Student: A tryptophan catches my eye first, sitting on a target helix with an aspartate right beside it. The target is a DUF1877 domain-containing protein from Rhodobacterales, and our binder is an 80-residue minibinder. Here are both chains.

Target sequence: MSLDFGFNRQDESVALWFHNHWDFLDMFTEEPLVQLETPNDFYVTRPMVSAVIKKIEAEMVENDQPVPAMPACHTQEFAMLEEAIPWDFHCAEPEDWEAALPHYRVLLYRLLADVRTDGCLICGWDA
Starting binder: SSNLSFRELHELRPQIHAAAFEFLDRNAQDDPSDDAAELVAKYNPRLNRFISERLGRPIRLTDMQLKIIVAAWLKRRAAQ

In silico complex, binder last:
């Protein structure tokens, strides 16, 4: 059983992609979605990304994990956080979900920067 | 929204998928529909009830969560 999903910009370039991250996709699909005519696609807005960030931060707090302030995405400090994500993080379901949460948080802040105020991304999935 | 925390969903996911696939194998193998949303509409709430019984606890996955699981099952059915 496998799952592929990606967050695509309106020009169809890929902003973010995952293989077998079932838990991460579920964070977006817990709320009502605005689906496209294609059956496996839905719109992703800034409020949705922000809501998922808040869910992850709340879970990190409940787990007694630190939730440090996130540097602005254009800074070298943020680039270092992205580089600390394991190179193969996107390619396989995380075994340690608590260790995955800080990585998801960094990626979500990048995704939030990619979603412009007047636009959206499209999440497409294939299971 | 589902009645599971994200941690619970992570921990139970293999058993949830196995239970859902068992239900679909028993009830939908000969169903002519290839549309995951149609199958969810047809078989829920029975699908959530069966999952709950197999796991021994109340489970209420959302229609979208079930749609993704059913889509995975449909791919397997098509390959047989």
């Amino acid at each position: 059983m496998s799952l592929d999903f990606g967050f695509n910009r309106q020009d169809e370039s890929v902003a973010l992609w995952f293989h077998n991250h079932w838990d991460f996709l579920d964070m977006f699909t817990e709320e009502p979605l605005v689906q496209l005519e294609t059956p496996n696609d839905f719109y992703v807005t800034r409020p949705m990304v922000s809501a998922v960030i808040k869910k992850i931060e709340a879970e990190m707090v409940e787990n007694d994990q630190p939730v440090p302030a996130m540097p602005a995405c254009h800074t070298q400090e943020f680039a270092m956080l992205e580089e600390a994500i394991p190179w193969d993080f996107h390619c396989a379901e995380p075994e340690d979900w608590e260790a995955a949460l800080p990585h998801y948080r960094v990626l979500l802040y990048r995704l939030l920067a990619d979603v412009r105020t007047d636009g959206c991304l499209i999440c497409g999935w294939d299971a | 929204s589902s009645n599971l925390s994200f941690r619970e969903l992570h921990e139970l996911r293999p058993q949830i998928h196995a239970a859902a696939f068992e239900f679909l194998d028993r009830n939908a193998q000969d169903d002519p529909s290839d549309d995951a949303a149609e199958l969810v509409a047809k078989y829920n709430p029975r699908l959530n009830r069966f999952i709950s019984e197999r796991l021994g606890r109340p489970i209420r996955l959302t229609d979208m969560q079930l749609k993704i699981i059913v889509a995975a099952w449909l791919k397997r059915r098509a390959a047989q």

Tutor: That is target Trp22, with target Asp23 next door. In the starting model, binder Arg13 and His17 on helix 1 and Ile68 on helix 4 all pack on it. Keep in mind that every structure and every binding effect we discuss comes from computation, not from the bench.

Student: The starting design is our first template. Would swapping it for the F6L, I68V mutant improve our hit against the target?

Tutor: Yes, an improvement is predicted, so both edits go into the template. On helix 1, Phe6 packs on target Met27, Glu30, Lys55 and Trp97; Leu6 keeps all of these but Glu30. On helix 4, Val68 keeps Ile68's contacts with target Trp22, Leu25 and Trp125. Perhaps a smaller greasy side chain suits position 6 better, away from a charged glutamate, but the edits arrive together and share the credit.

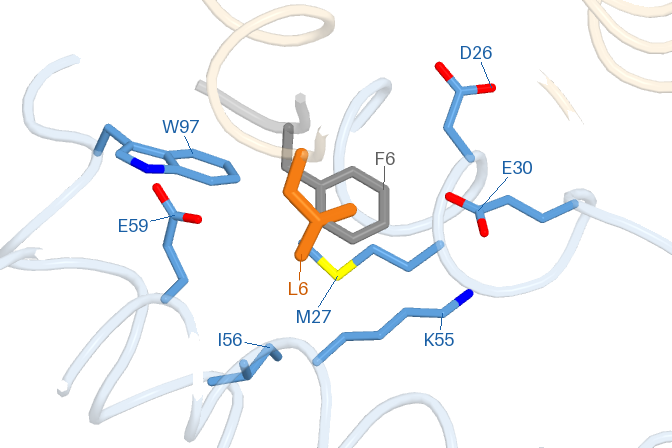
F6L beside target Met27, Lys55 and Trp97, with the old side chain gray, the new one orange and the target's residues blue. Throughout, dashed lines are the polar contacts of just the one model drawn; the text counts only contacts that most of the models share.

Student: Give me a call on L9R, K67R and V68I together: keep, cut, or indifferent?

Tutor: Keep; binding is predicted to improve, and all three edits join the template. Leu9, on helix 1, hardly meets the target, while Arg9 forms salt bridges with target Asp26 and Glu30. On helix 4, Arg67 trades Lys67's hydrogen bond to the backbone of target Pro39 for one to Gln35, still packing on Trp125. Ile68 returns with the same contacts as Val68. The new charge pairing at position 9 is a likely contributor, though nothing isolates it here.

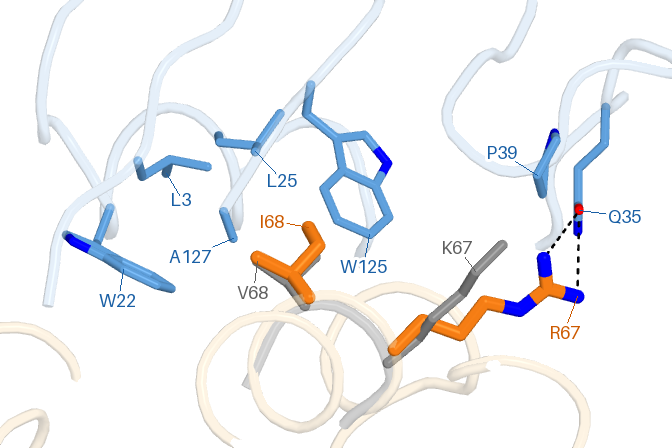
V68I and K67R near target Trp22, Leu25, Gln35 and Trp125.

Student: Does M64K with I68Q weaken binding?

Tutor: Yes, by a wide margin in the prediction, so the template stays. Both residues sit on helix 4. Met64 packs on target Thr29, Leu33, Gln35 and Trp125, but Lys64 holds only Leu33. Ile68 packs on Trp22, Leu25 and Trp125, but Gln68 holds only Trp125. Polar or charged side chains probably suit this greasy patch poorly.

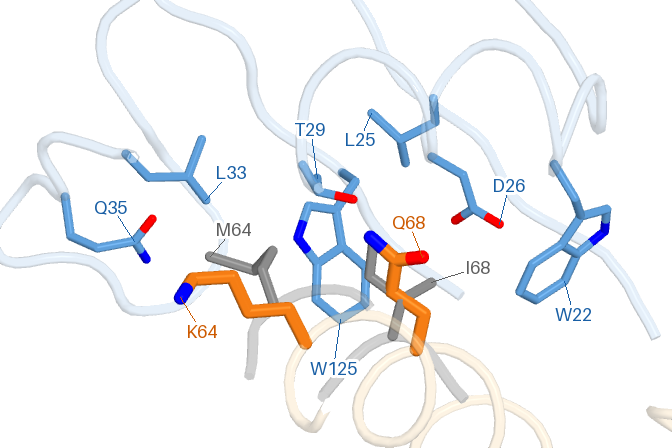
I68Q and M64K near target Trp22, Leu25, Leu33 and Trp125.

Student: Predict the consequence of R7V plus Q65M for target engagement.

Tutor: Probably weaker engagement, and the template is unchanged. On helix 1, Val7 keeps the backbone hydrogen bond to target Glu59 and the packing on Trp97, but loses Arg7's salt bridge with Glu98. On helix 4, Met65 gives up Gln65's hydrogen bonds to Thr29 and to the backbone of Asp26. Those lost polar contacts may explain the drop, but we can't divide the blame.

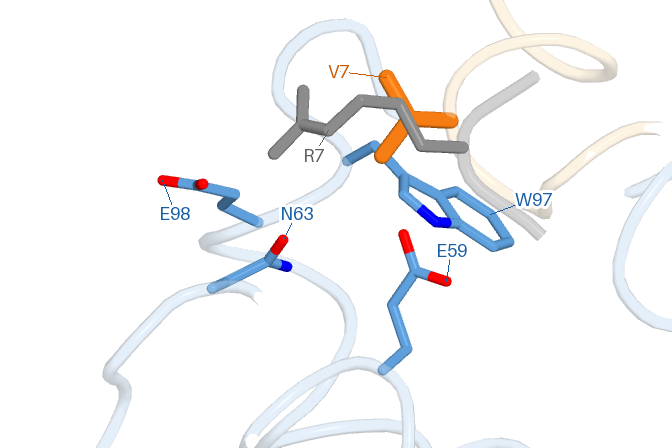
R7V near target Glu59, Trp97 and Glu98.

Student: Would swapping the template for the R7Q, R13E, F21I mutant improve our hit?

Tutor: No, a large setback is predicted, and the template stands. All three edits are on helix 1. Arg13 packs on target Trp22 and Asp23 and forms salt bridges with Asp23 and Asp26; Glu13 keeps the packing but puts a negative charge close to Asp23 and Glu93. Gln7 loses the salt bridge with Glu98, while Ile21 still packs on Met1. Repulsion between like charges at position 13 is a plausible cause.

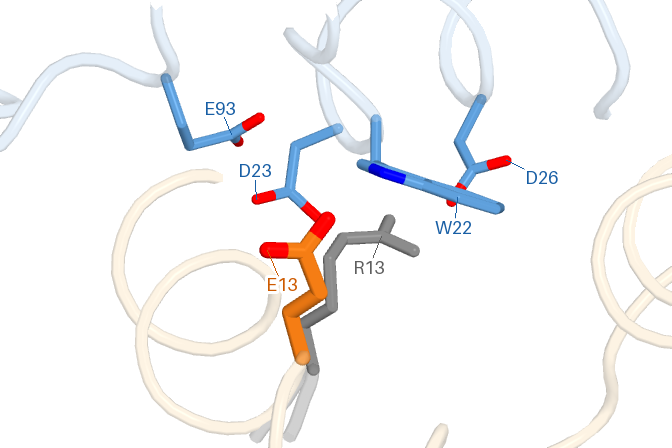
R13E near target Trp22, Asp23, Asp26 and Glu93.

Student: Give me a call on R13F with D63N: keep, cut, or indifferent?

Tutor: Cut; binding is predicted to be far worse. Phe13 still packs on target Trp22 but loses Asp23 and both salt bridges. On helix 4, Asp63 only grazes target Gln35, and Asn63 has no lasting contact. An aromatic ring can't replace Arg13's charge beside two acids, which probably matters here.

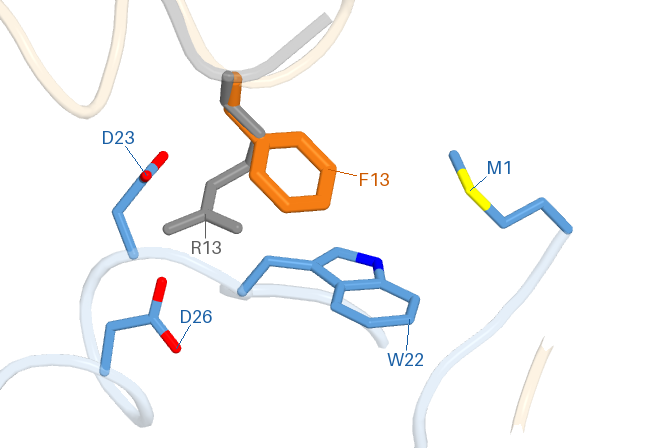
R13F near target Trp22, Asp23 and Asp26.

Student: Does S5N with I68L weaken binding?

Tutor: Yes, severely, according to the prediction, so the template keeps Ser5 and Ile68. Leu68 packs on the same target residues as Ile68: Trp22, Leu25 and Trp125. In the loop before helix 1, Ser5 only brushes Glu59, and Asn5 only brushes Glu59 and Glu62. Gln65 does lose its hydrogen bond to Thr29, but the contacts don't really account for so large a drop.

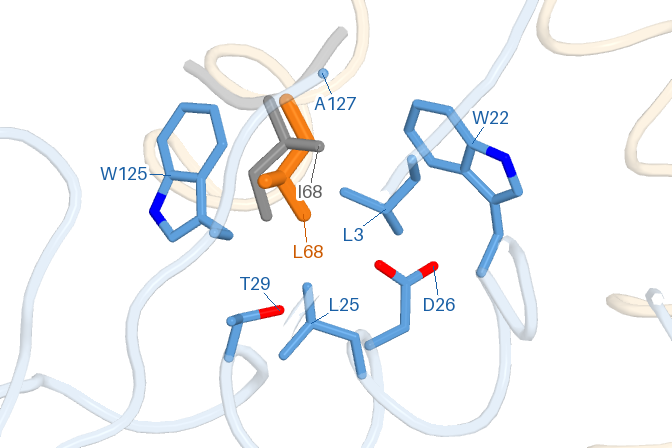
I68L near target Trp22, Leu25 and Trp125.

Student: Predict the consequence of R13M plus D63L.

Tutor: Probably much weaker engagement, and neither edit is kept. Met13 still packs on target Trp22 and Asp23, but the salt bridges with Asp23 and Asp26 are gone. Leu63 loses Asp63's faint touch on Gln35. Missing positive charge at position 13 is again a reasonable suspect, though Leu63 could contribute.

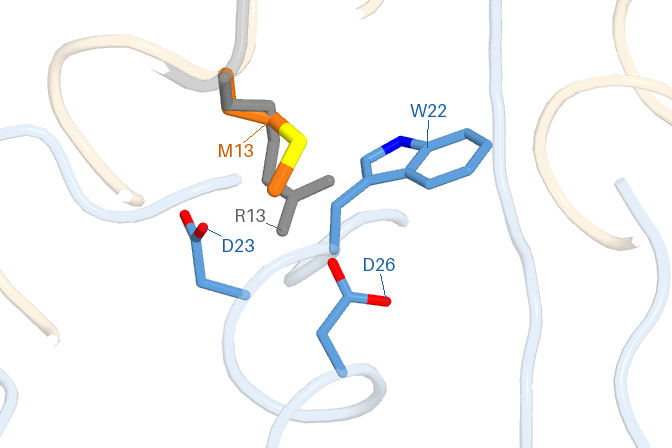
R13M near target Trp22, Asp23 and Asp26.

Student: Would the Q65Y, A71L mutant improve on the template?

Tutor: No, it is a large predicted setback. Both positions are on helix 4. Tyr65 still packs on target Asp26 but loses Gln65's packing on Thr29 and its hydrogen bonds to Thr29 and the Asp26 backbone. Leu71 keeps Ala71's packing on Trp125 and adds Ala127. The lost hydrogen bonds may matter, but the bulkier Leu71 can't be ruled out.

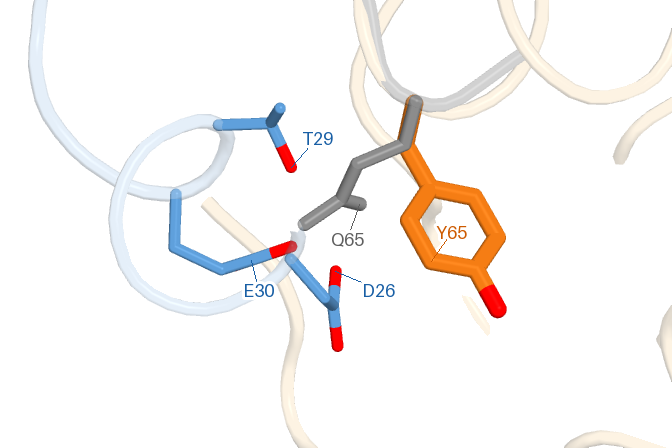
Q65Y near target Asp26, Thr29 and Glu30.

Student: R9M with D63S: keep, cut, or indifferent?

Tutor: Cut; binding is predicted to be far worse. Met9 makes no steady contact, so the salt bridges with target Asp26 and Glu30 vanish. Ser63 makes none either. The whole binder shifts, and Arg7 loses both its backbone hydrogen bond to Glu59 and its salt bridge with Glu98. Losing the charge at position 9 may be part of the cause.

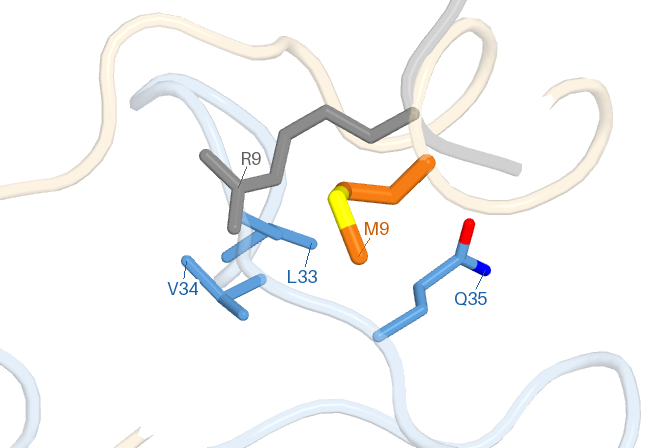
R9M, with the old binder laid onto the new pose, near target Leu33, Val34 and Gln35.

Student: Does the R13K, D63S, M64W combination weaken binding?

Tutor: Yes, and the predicted loss is large, so the template holds. Lys13 keeps Arg13's packing on target Trp22 and Asp23 and its salt bridges with Asp23 and Asp26. Trp64 keeps Met64's contacts and reaches Asn40 and Phe42 too. Ser63 loses only a faint touch on Gln35. The contacts don't explain this result.

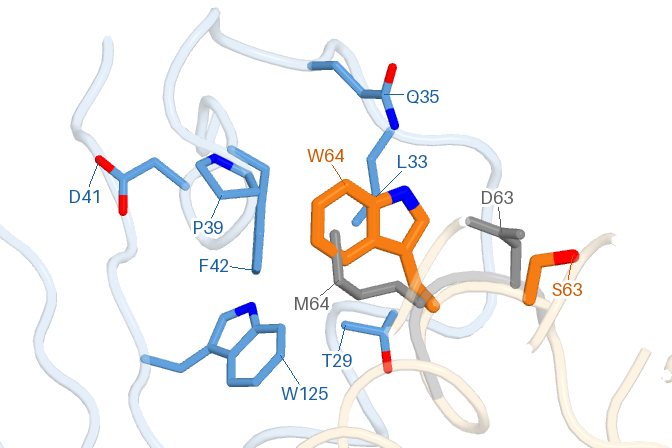
M64W and D63S near target Leu33, Gln35, Phe42 and Trp125.

Student: Predict the consequence of L6I plus R7N.

Tutor: Probably no real change in engagement, so the template stays as it is. Ile6 still packs on target Met27, Lys55, Ile56 and Trp97, but loses Leu6's packing on Glu59 and its backbone hydrogen bond there. Asn7 gives up the salt bridge with Glu98 and hydrogen-bonds to Glu59, Asn63 and Trp97. Gains and losses may simply offset each other.

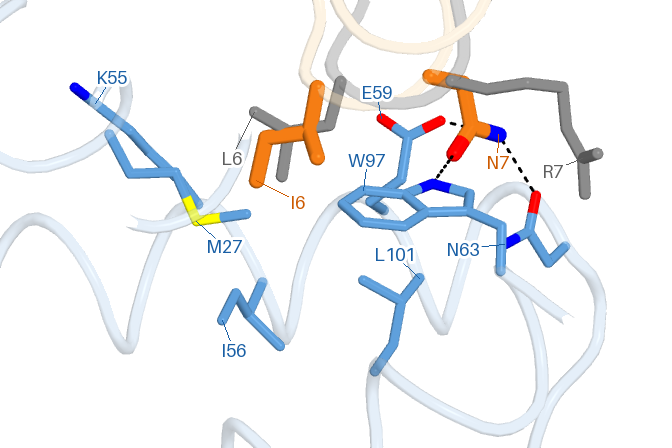
L6I and R7N near target Met27, Glu59, Asn63 and Trp97.

Student: Would swapping the template for the T62K, I68Y mutant improve our hit?

Tutor: Yes, an improvement is predicted, and both edits enter the template. Tyr68 keeps Ile68's packing on target Trp22, Leu25 and Trp125, adds Thr29, and hydrogen-bonds to Thr29 and to both the side chain and backbone of Asp26. In the loop before helix 4, Lys62 still packs on Glu30 but loses Thr62's hydrogen bond to the Thr29 backbone. Tyrosine, both aromatic and polar, plausibly suits this mixed spot, though Lys62 may also help.

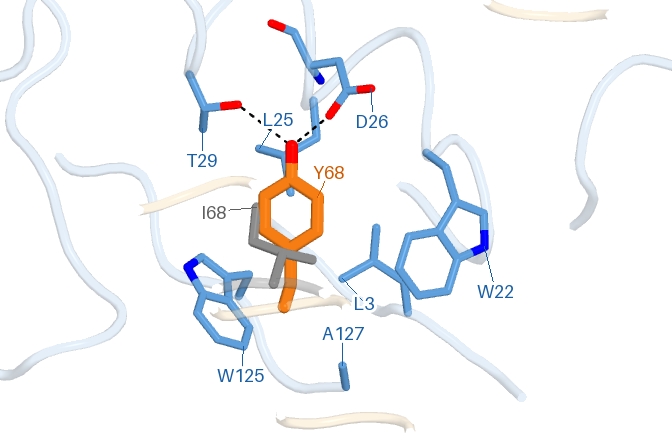
I68Y near target Trp22, Leu25, Asp26, Thr29 and Trp125.

Student: Give me a call on R13E with A71V, made on that new template.

Tutor: Cut; binding is predicted to be far worse. The model no longer settles on a trustworthy position for the binder, so there are no new contacts to read. What goes missing is Arg13's pairing with target Asp23 and Asp26, and Ala71's packing on Trp125. A negative charge facing those acids is a likely problem, but Val71 comes with it.

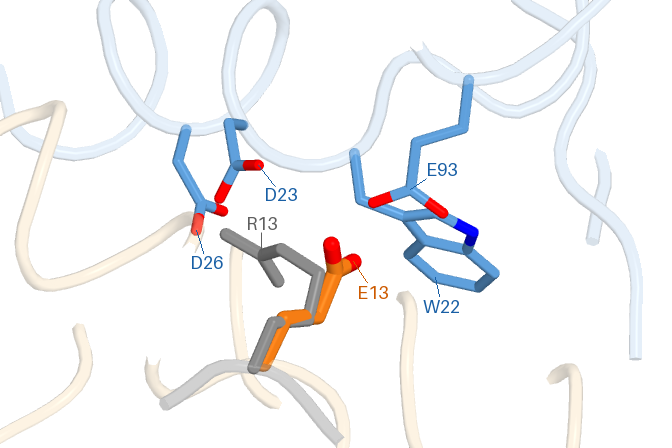
R13E, with the variant laid onto the earlier design's pose, near target Trp22, Asp23, Asp26 and Glu93.

Student: Does L6F with H10R and M64Q weaken binding?

Tutor: Yes, heavily, in the prediction, and the template is untouched. Phe6 leaves target Lys55, Ile56 and Glu59 and packs against Asp23, Asp26 and Glu30, keeping Met27 and Trp97. Arg10 swaps His10's hydrogen bond to Asp23 for a salt bridge with Glu59. Gln64 gains a hydrogen bond to Gln35 but loses Trp125. A greasy ring among acids looks unfavorable, but three edits share the blame.

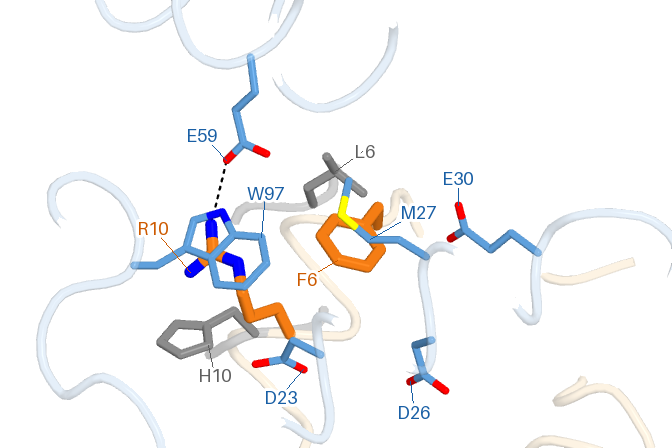
L6F and H10R, with the old binder laid onto the new pose, near target Asp23, Asp26, Glu30, Glu59 and Trp97.

Student: Predict the consequence of S5Q, K62L and K75A together.

Tutor: Probably much weaker engagement, so none is adopted. Again the model finds no dependable placement. In the template, Lys62 packs on target Glu30, Lys75 at the far end of helix 4 packs on Ala127 and hydrogen-bonds to its backbone, and Ser5 hardly meets Glu59. Ala75 is too short and nonpolar to replace that hydrogen bond, which may contribute.

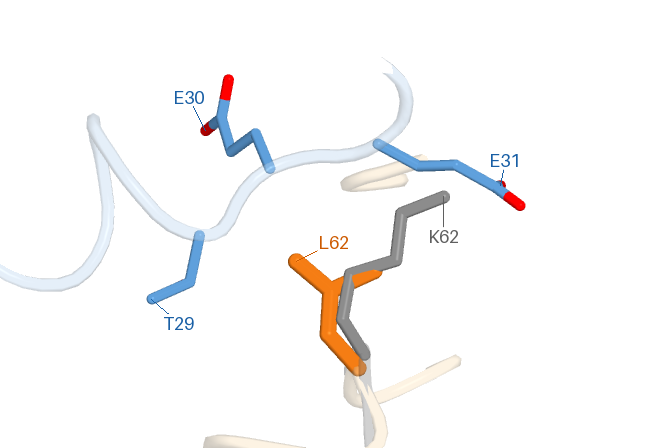
K62L near target Thr29, Glu30 and Glu31.

Student: So which design finishes on top, and what does it carry?

Tutor: The T62K, I68Y mutant, which is predicted to bind far better than the starting design. Against that start it carries F6L, L9R, T62K, K67R and I68Y.

Final binder: SSNLSLRERHELRPQIHAAAFEFLDRNAQDDPSDDAAELVAKYNPRLNRFISERLGRPIRLKDMQLRYIVAAWLKRRAAQ

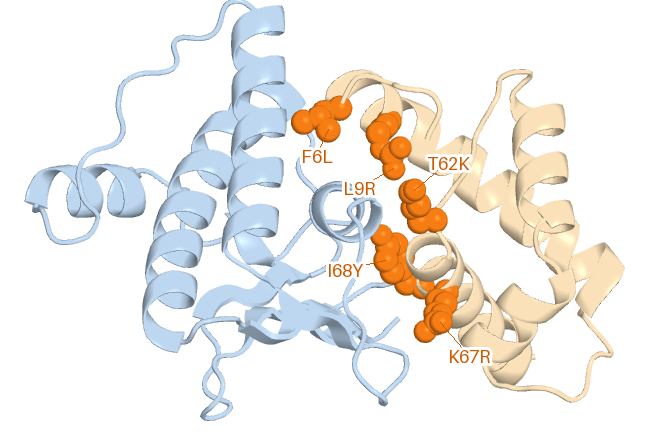
The whole final complex, with the target pale blue, the binder pale orange and the side chains that differ from the start shown as orange spheres.

Student: What does this target want from a binder, then?

Tutor: The predictions favor positive charge on helix 1 facing the target's acids. Arg9 arrives in an improved mutant, and R9M appears in a much poorer one. Every mutant that alters Arg13 falls far behind, even with lysine, though always alongside other edits. Position 6 favors a mid-sized greasy side chain: leucine serves well, and isoleucine looks tolerable. Position 7 is more forgiving, since asparagine there, paired with L6I, costs nothing noticeable.

On helix 4, position 68 wants a side chain that packs on target Trp22, Leu25 and Trp125, and tyrosine, which also hydrogen-bonds to Asp26 and Thr29, is the best seen. Glutamine and, less explicably, leucine appear in far weaker mutants. The predictions also favor keeping Met64 against Leu33 and Trp125, Gln65 for its hydrogen bonds, small Ala71 by Trp125, and Lys75 at Ala127. What to avoid, then, is negative charge near Asp23 and Asp26, polar replacements in the greasy patch, and extra bulk at position 71, remembering that most of these edits are tested only in company.